Interviewer: The target is a PqqD family protein from Streptomyces, and the binder is an 89-residue minibinder.
Target sequence: MGAKIQRSFDVRTDVATGSVLLVKGLDAYELDGVGAKVWTLCDGSNDVDQIADIVSSEYQVDRGVVLNDVTAFVASMLKAGLLEG
Starting binder sequence: SSPPERIRQRVLRELRDPLAALEGEDRREFERLVQDTVDELVRKLEGELARAKGEGEKRRIVTLYERIARLVIETFDNMIRRRIEERAQ

A model of the two together, with the target as the first chain:
Amino acid sequence: MGAKIQRSFDVRTDVATGSVLLVKGLDAYELDGVGAKVWTLCDGSNDVDQIADIVSSEYQVDRGVVLNDVTAFVASMLKAGLLEG
Amino acid sequence: SSPPERIRQRVLRELRDPLAALEGEDRREFERLVQDTVDELVRKLEGELARAKGEGEKRRIVTLYERIARLVIETFDNMIRRRIEERAQ
């Protein structure tokens, strides 16, 4: 069982038509498409494998491809301090 | 007026009433925090506009900073409301 991925408490989210904006301090990160979906799943309930399962099923994309993409996304977001886990 | 000045004025205007509801040292504390944050936001916007390579990129940058400003306003409004509730207890 892998670590559950959680959004950092000091990140604000603005949802607008066509994009999701994350703001930490005054730094902004724009997400769209699958990135926004992954972000919503990082609520402390799911590890990376579970996120990949949900995303691959919902978007009907190969799980191996999704797992690679989700893993890279989560790693970069952890490095930026936007996620914890 | 310029986009950085419009954004500065929007943040200060939107937070005027919340700040006025604070008293004494709390008001001074939050006024300083708001002013420091707005100064930094404006400096970041000015820097990005100076580096932008055309009107399309400038417009996209301004739109982004308007969204950031909205979140800054919400953040301070929430923090100020929490402080007032703490004092009422």
Every structure here, and every verdict on whether a change helps or hurts binding, is a computed prediction that no measurement has confirmed. Take L71H first, on helix 3 of the binder. Does it strengthen the binding of the binder to the target?

Designer: No, binding is predicted to get weaker, so the starting design remains the parent, meaning the best design so far. In the parent, the binder's L71 packs against R12, D14 and V23 on the target's strands. With H71, the model finds no placement it can trust, so there are no new contacts to read. Histidine is more polar than leucine, which may suit this partly greasy spot less well.

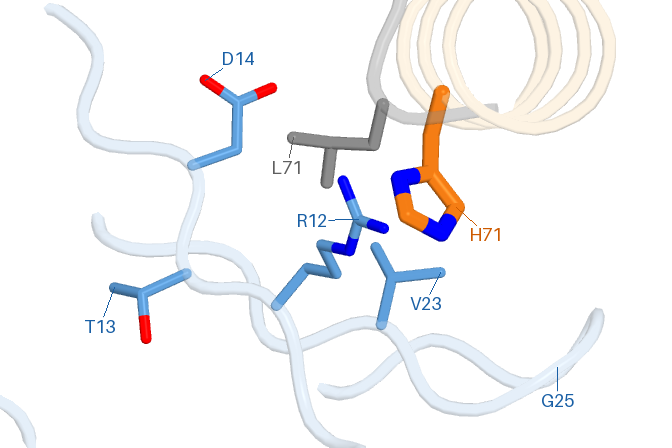
Close-up of L71H, with the old side chain in gray, the new one in orange and target residues including R12, D14 and V23 in blue. Each close-up shows one of several predicted models, with close polar atoms joined by dashes; the description keeps to bonds found in a majority of the models.

Interviewer: Now helix 2. Does L41I impair binding of this binder to the target?

Designer: Yes, binding is predicted to be badly impaired, and the parent stays as it was. The binder's L41 rests on L26, a hydrophobic residue in a target loop. The modelled complex with I41 is too uncertain to show what replaces that contact. Both side chains are hydrophobic and equal in size, so the difference probably lies in their shape, leucine branching farther from the backbone than isoleucine.

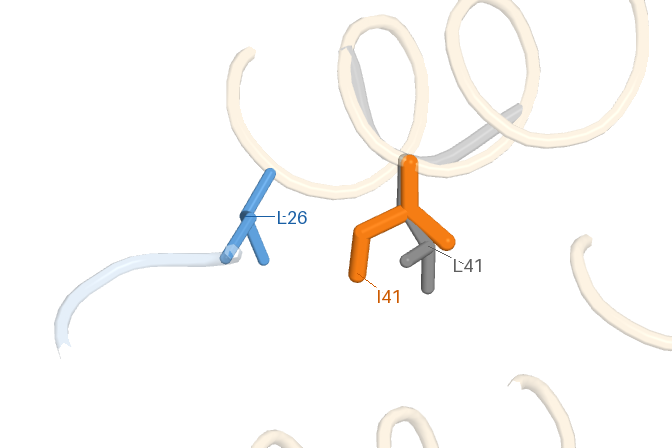
Close-up of L41I, with the variant laid onto the earlier design's pose and the target's L26 drawn.

Interviewer: One position back on the same helix, rank E40W against the parent: which binds the target more strongly?

Designer: The parent, by a wide margin in the predictions, so E40 is kept. The binder's E40 also lies against the target's L26. Tryptophan is far larger and has no charge, and the model can't place the W40 version reliably. Its bulk may be hard to fit beside L26, though without a dependable pose that remains a guess.

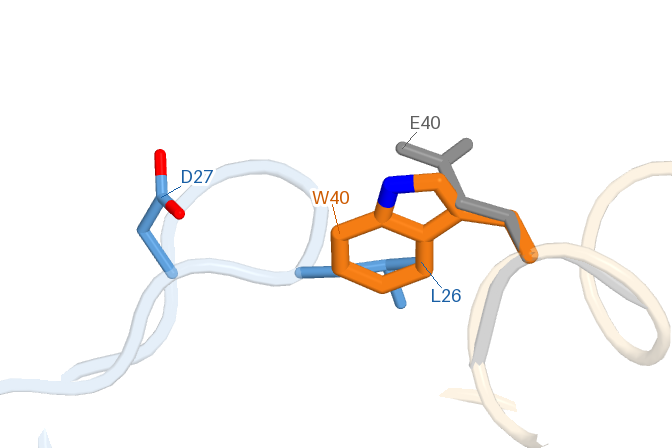
Close-up of E40W, with the variant laid onto the earlier design's pose and the target's L26 and D27 drawn.

Interviewer: Back to position 41, this time with an aromatic ring. Could you give me your verdict on L41F: a help, a hindrance, or neither?

Designer: A hindrance, and a large one as predicted; the parent keeps L41. The leucine's contact with the target's L26 is the one at stake, and once more the model gives no trustworthy arrangement for the variant. Phenylalanine is hydrophobic too, so greasiness alone doesn't seem to be enough here. Its larger, flat ring may be a poorer match.

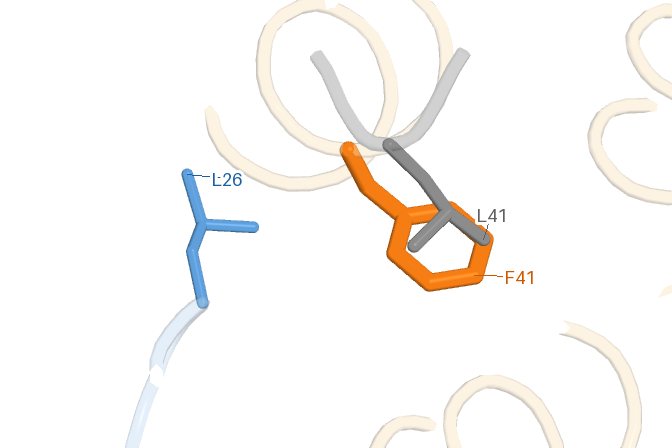
Close-up of L41F beside the target's L26.

Interviewer: Suppose the parent acquires L64I on helix 3. Which direction would binding move?

Designer: Upward, according to the prediction, and I64 is carried into the new parent. Before and after, the binder's residue 64 packs on L21, in a target strand. The differences appear nearby: the binder's R60 now forms a salt bridge with the target's E30, and the binder's I68 reaches L26. Those added contacts may account for the gain, since the contact at 64 itself looks much the same.

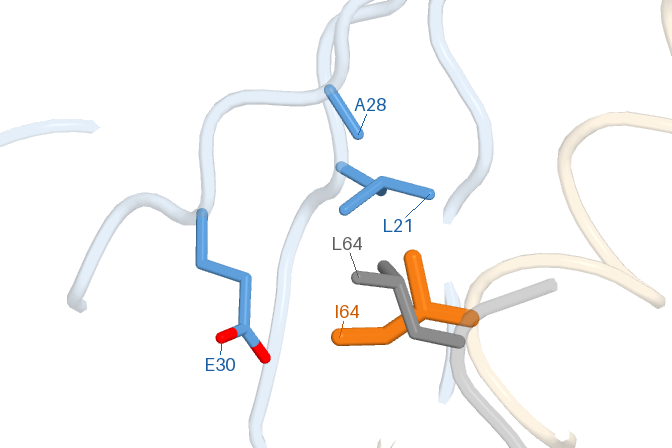
Close-up of L64I with the target's L21, A28 and E30.

Interviewer: Return to position 71, now with a negative charge. Does L71E strengthen the binding of the binder to the target?

Designer: No, it is predicted to weaken binding severely, and L71 stays in the parent. E71 still packs on the target's R12 and V23, and even gains a salt bridge with R12. But it also brings its negative charge close to D14, which is negative as well. That repulsion, plus the loss of a hydrophobic side chain, likely outweighs the new salt bridge.

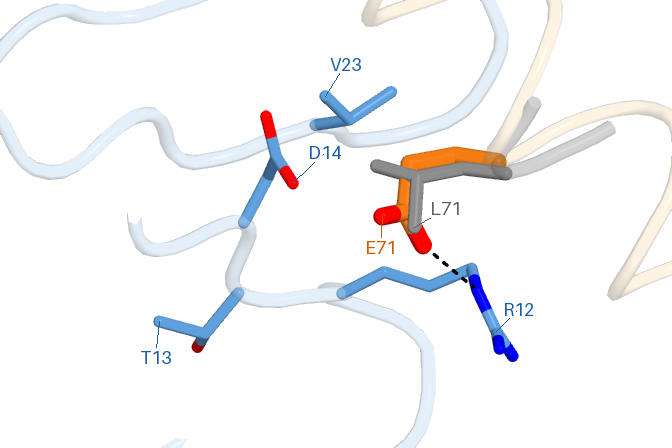
Close-up of L71E with the target's R12, T13, D14 and V23.

Interviewer: The binder has an arginine at 67. Does R67Y impair binding to the target?

Designer: Yes, binding is predicted to be impaired, so the parent keeps R67. That arginine does several jobs: it forms a salt bridge with the target's D14, hydrogen-bonds to D14's backbone and to S19, and packs on D14 and L21. Y67 only packs, on D14 and V23. Nearby, the binder's I68 loses A28 and its R70 loses a salt bridge with D14. Tyrosine has no positive charge to offer D14, which probably explains much of the drop.

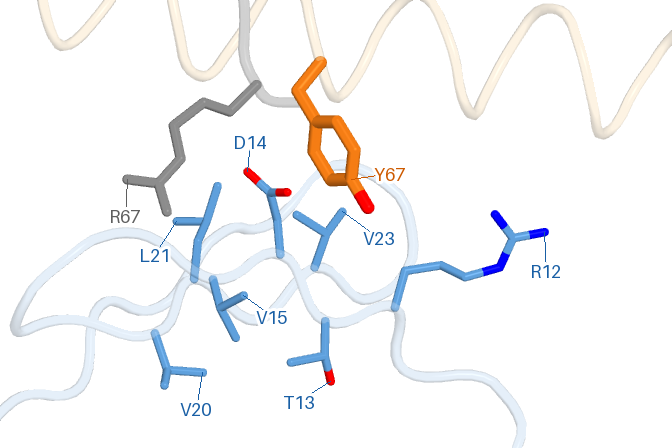
Close-up of R67Y with target residues including D14, L21 and V23.

Interviewer: Next door, rank I68Y against the parent: which binds more strongly?

Designer: The parent, and the predicted gap is large, so I68 remains. In the parent, the binder's I68 packs on V23, L26 and A28, a hydrophobic patch of the target. No dependable pose emerges for Y68. Tyrosine is bigger and carries a polar hydroxyl, and either feature could sit badly against that patch.

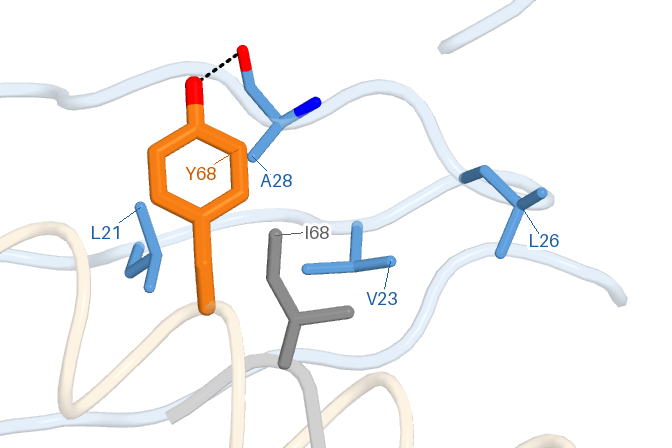
Close-up of I68Y with the target's L21, V23, L26 and A28.

Interviewer: Farther along helix 3, what is your verdict on T75D: a help, a hindrance, or neither?

Designer: A help, by prediction, and D75 joins I64 in the new parent. The binder's T75 makes a hydrogen bond to the target's R12. D75 replaces it with a salt bridge to the same residue. A negative side chain facing a positive one is a natural pairing, and that is the likely reason for the gain.

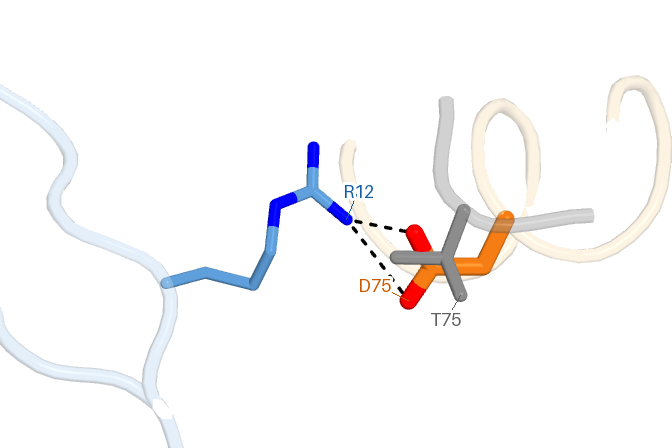
Close-up of T75D with the target's R12.

Interviewer: Suppose the parent acquires I68A, a much smaller side chain. Which way would binding go?

Designer: Downward, and steeply, in the predictions; I68 stays in the parent. Its packing on the target's V23, L26 and A28 shrinks to a faint contact with L21 and V23. The binder's L41 also loses its hold on L26. Alanine is probably too small to cover this patch.

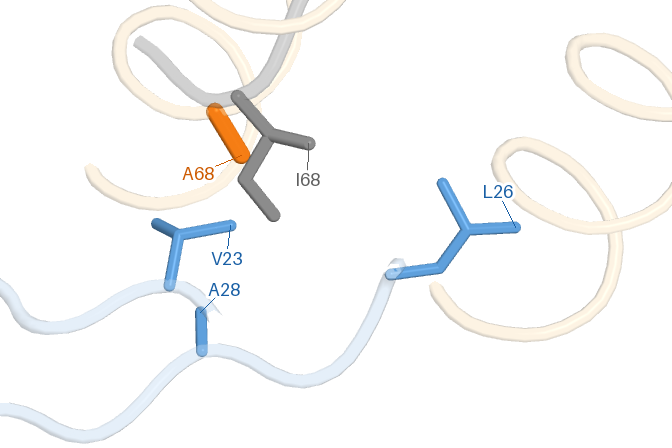
Close-up of I68A with the target's V23, L26 and A28.

Interviewer: Does E74T, beside the new D75, strengthen binding to the target?

Designer: No, predicted binding stays about the same, and the parent keeps E74. The binder's E74 has a salt bridge with the target's R12, while T74 has no lasting contact with the target. Losing that bridge appears to cost little, perhaps because D75 already pairs with R12.

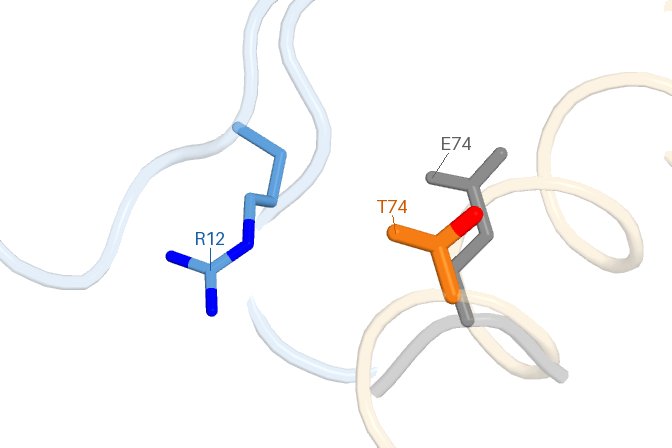
Close-up of E74T with the target's R12.

Interviewer: L41F comes up again, now in a parent that carries I64 and D75. Does it impair binding this time?

Designer: Yes, binding is still expected to be weaker, though the drop isn't as large as in the starting design. L41 is retained. This time the pose is readable: F41 packs on the target's L26, just as L41 does. The listed contact therefore doesn't explain the loss. The ring's extra size may be the trouble.

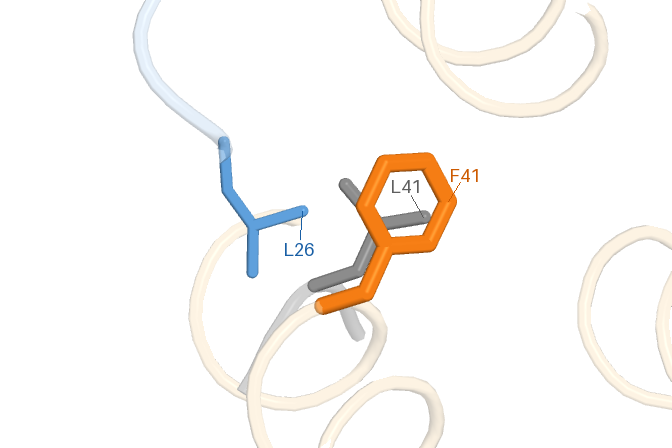
Close-up of L41F, tried in the later parent, beside the target's L26.

Interviewer: Rank L71V against the parent: which binds the target more strongly?

Designer: The variant, according to the prediction, so V71 enters the parent. The contacts don't explain why. L71 packs on the target's R12, D14 and V23, whereas V71 keeps only R12 and V23. Elsewhere, the binder's I64 loses its packing on L21, and E74 loses its salt bridge with R12. Valine is smaller but still hydrophobic, which may be a better fit, but that is only a possibility.

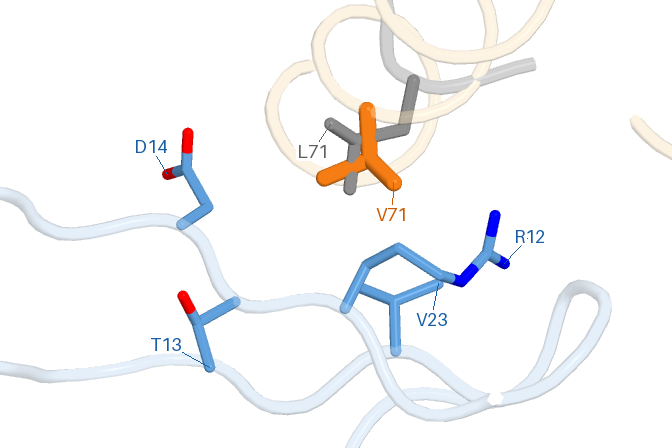
Close-up of L71V with the target's R12, T13, D14 and V23.

Interviewer: What is your verdict on I68N: a help, a hindrance, or neither?

Designer: A hindrance, with a large predicted loss; I68 stays. N68 keeps V23 and gains a hydrogen bond to the backbone of the target's L26, but it gives up packing on L26 and A28. The binder's L41 loses L26 too. One polar contact seems a poor trade for hydrophobic cover.

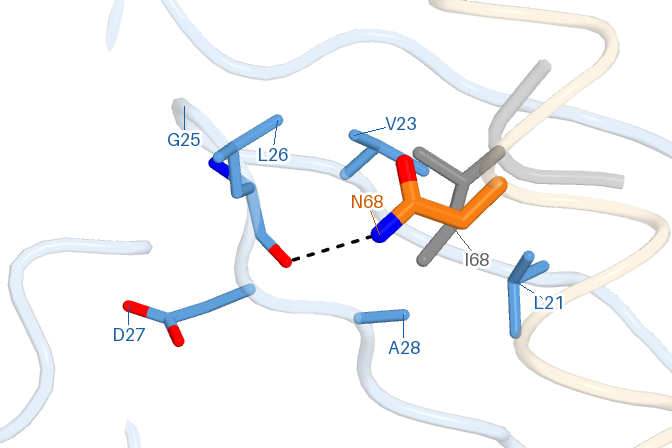
Close-up of I68N with target residues including V23, L26 and A28.

Interviewer: Suppose the parent acquires E74R, reversing the charge there. Which direction would binding move?

Designer: Upward, in the predictions, and R74 is carried forward. Since L71V, the binder's E74 has had no steady contact with the target. R74 makes a hydrogen bond to the backbone of T13, a strand residue. The longer side chain thus gives an idle position something to do, which plausibly accounts for the gain.

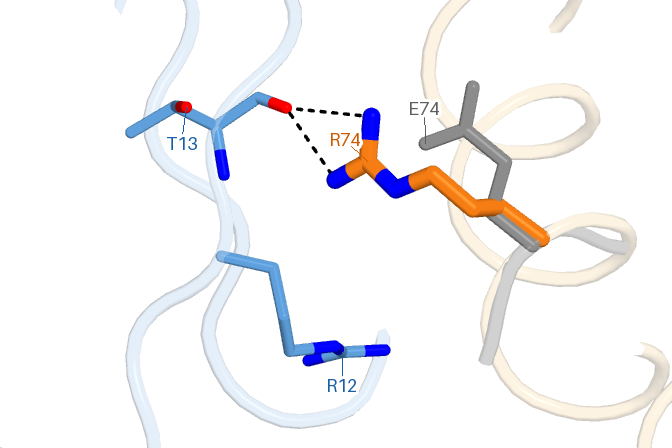
Close-up of E74R with the target's R12 and T13.

Interviewer: Does D75W strengthen the binding of the binder to the target?

Designer: No, predicted binding gets weaker, and the parent keeps D75. The aspartate both packs on the target's R12 and forms a salt bridge with it. W75 still packs there, but without a charge it can't form the bridge, which is the likely cost.

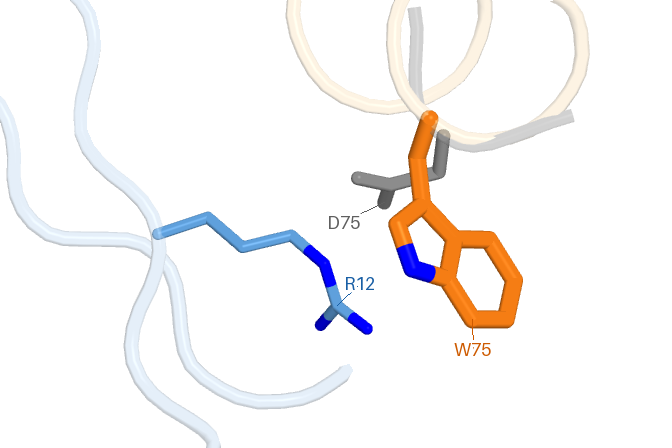
Close-up of D75W with the target's R12.

Interviewer: Does I68V, a modest trim, impair binding?

Designer: No; binding is predicted to be left about where it was, and the parent keeps I68. V68 packs only on the target's V23, without the L26 and A28 contacts, so the contacts alone would suggest a loss. Valine is still branched and hydrophobic, which may be why it is tolerated.

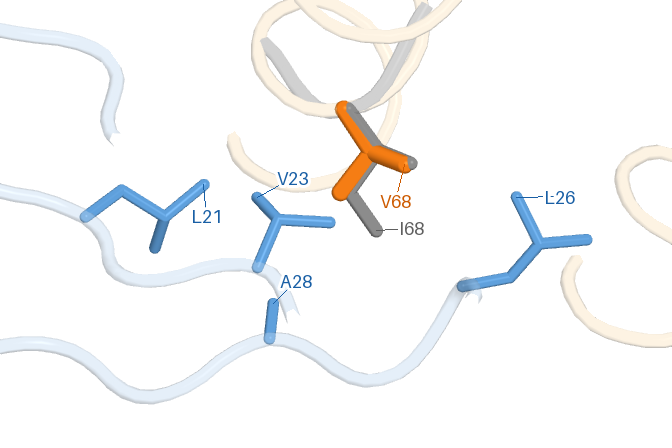
Close-up of I68V with the target's L21, V23, L26 and A28.

Interviewer: Rank I64N against the parent: which binds more strongly?

Designer: The parent, by prediction, so I64 stays. Its contacts are already light, grazing the target's L21, A28 and E30. N64 keeps only a slight touch on L21. A polar side chain probably suits this edge less well than a hydrophobic one.

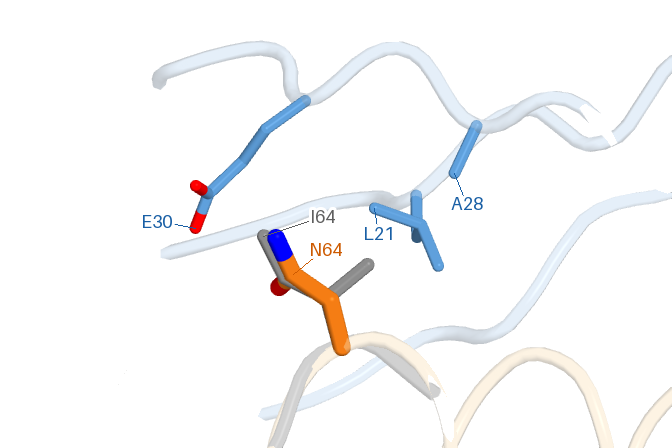
Close-up of I64N with the target's L21, A28 and E30.

Interviewer: Which design comes out best overall, then?

Designer: The parent as it now stands, carrying L64I, T75D, L71V and E74R. It is predicted to bind far better than the starting design, and its modelled interface is confident.
Best design sequence: SSPPERIRQRVLRELRDPLAALEGEDRREFERLVQDTVDELVRKLEGELARAKGEGEKRRIVTIYERIARVVIRDFDNMIRRRIEERAQ

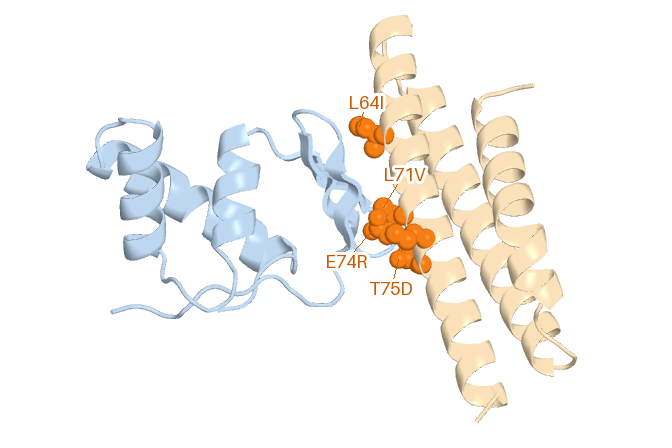
The whole final complex, with the target in pale blue, the binder in pale orange and the side chains that differ from the start as orange spheres.

Interviewer: What does this target want from a binder?

Designer: The predictions favor a hydrophobic core with charges matched around it. At the core, position 68 wants a mid-sized, branched hydrophobic side chain against the target's V23, L26 and A28. Isoleucine and valine look equivalent, while alanine, asparagine and tyrosine all fall far behind. Position 41 wants leucine on L26; isoleucine and phenylalanine both lose out. Position 64 favors isoleucine over leucine, and asparagine does worse than isoleucine. Position 71 favors valine, then leucine. Avoid histidine there, and especially glutamate, which sits near D14.

Around that core, keep R67 for D14 and S19, and an aspartate at 75 for R12. Position 74 is more forgiving: threonine matches glutamate, and arginine does better by reaching T13's backbone, though it was tried only after L71V. At 40, keep glutamate rather than tryptophan, the one alternative tried.

The binder's K44 with D27, R60 with E30, and R70 with D14 also make charge pairs in the final model, and T37 packs on L26. None of these four was changed directly, so their value is inferred from contacts alone. In short, the predictions favor positive side chains facing D14, D27 and E30, a negative one facing R12, and fitted hydrophobic ones over L21, V23, L26 and A28. They warn against oversized rings on L26, polar groups in the core and negative charge beside D14.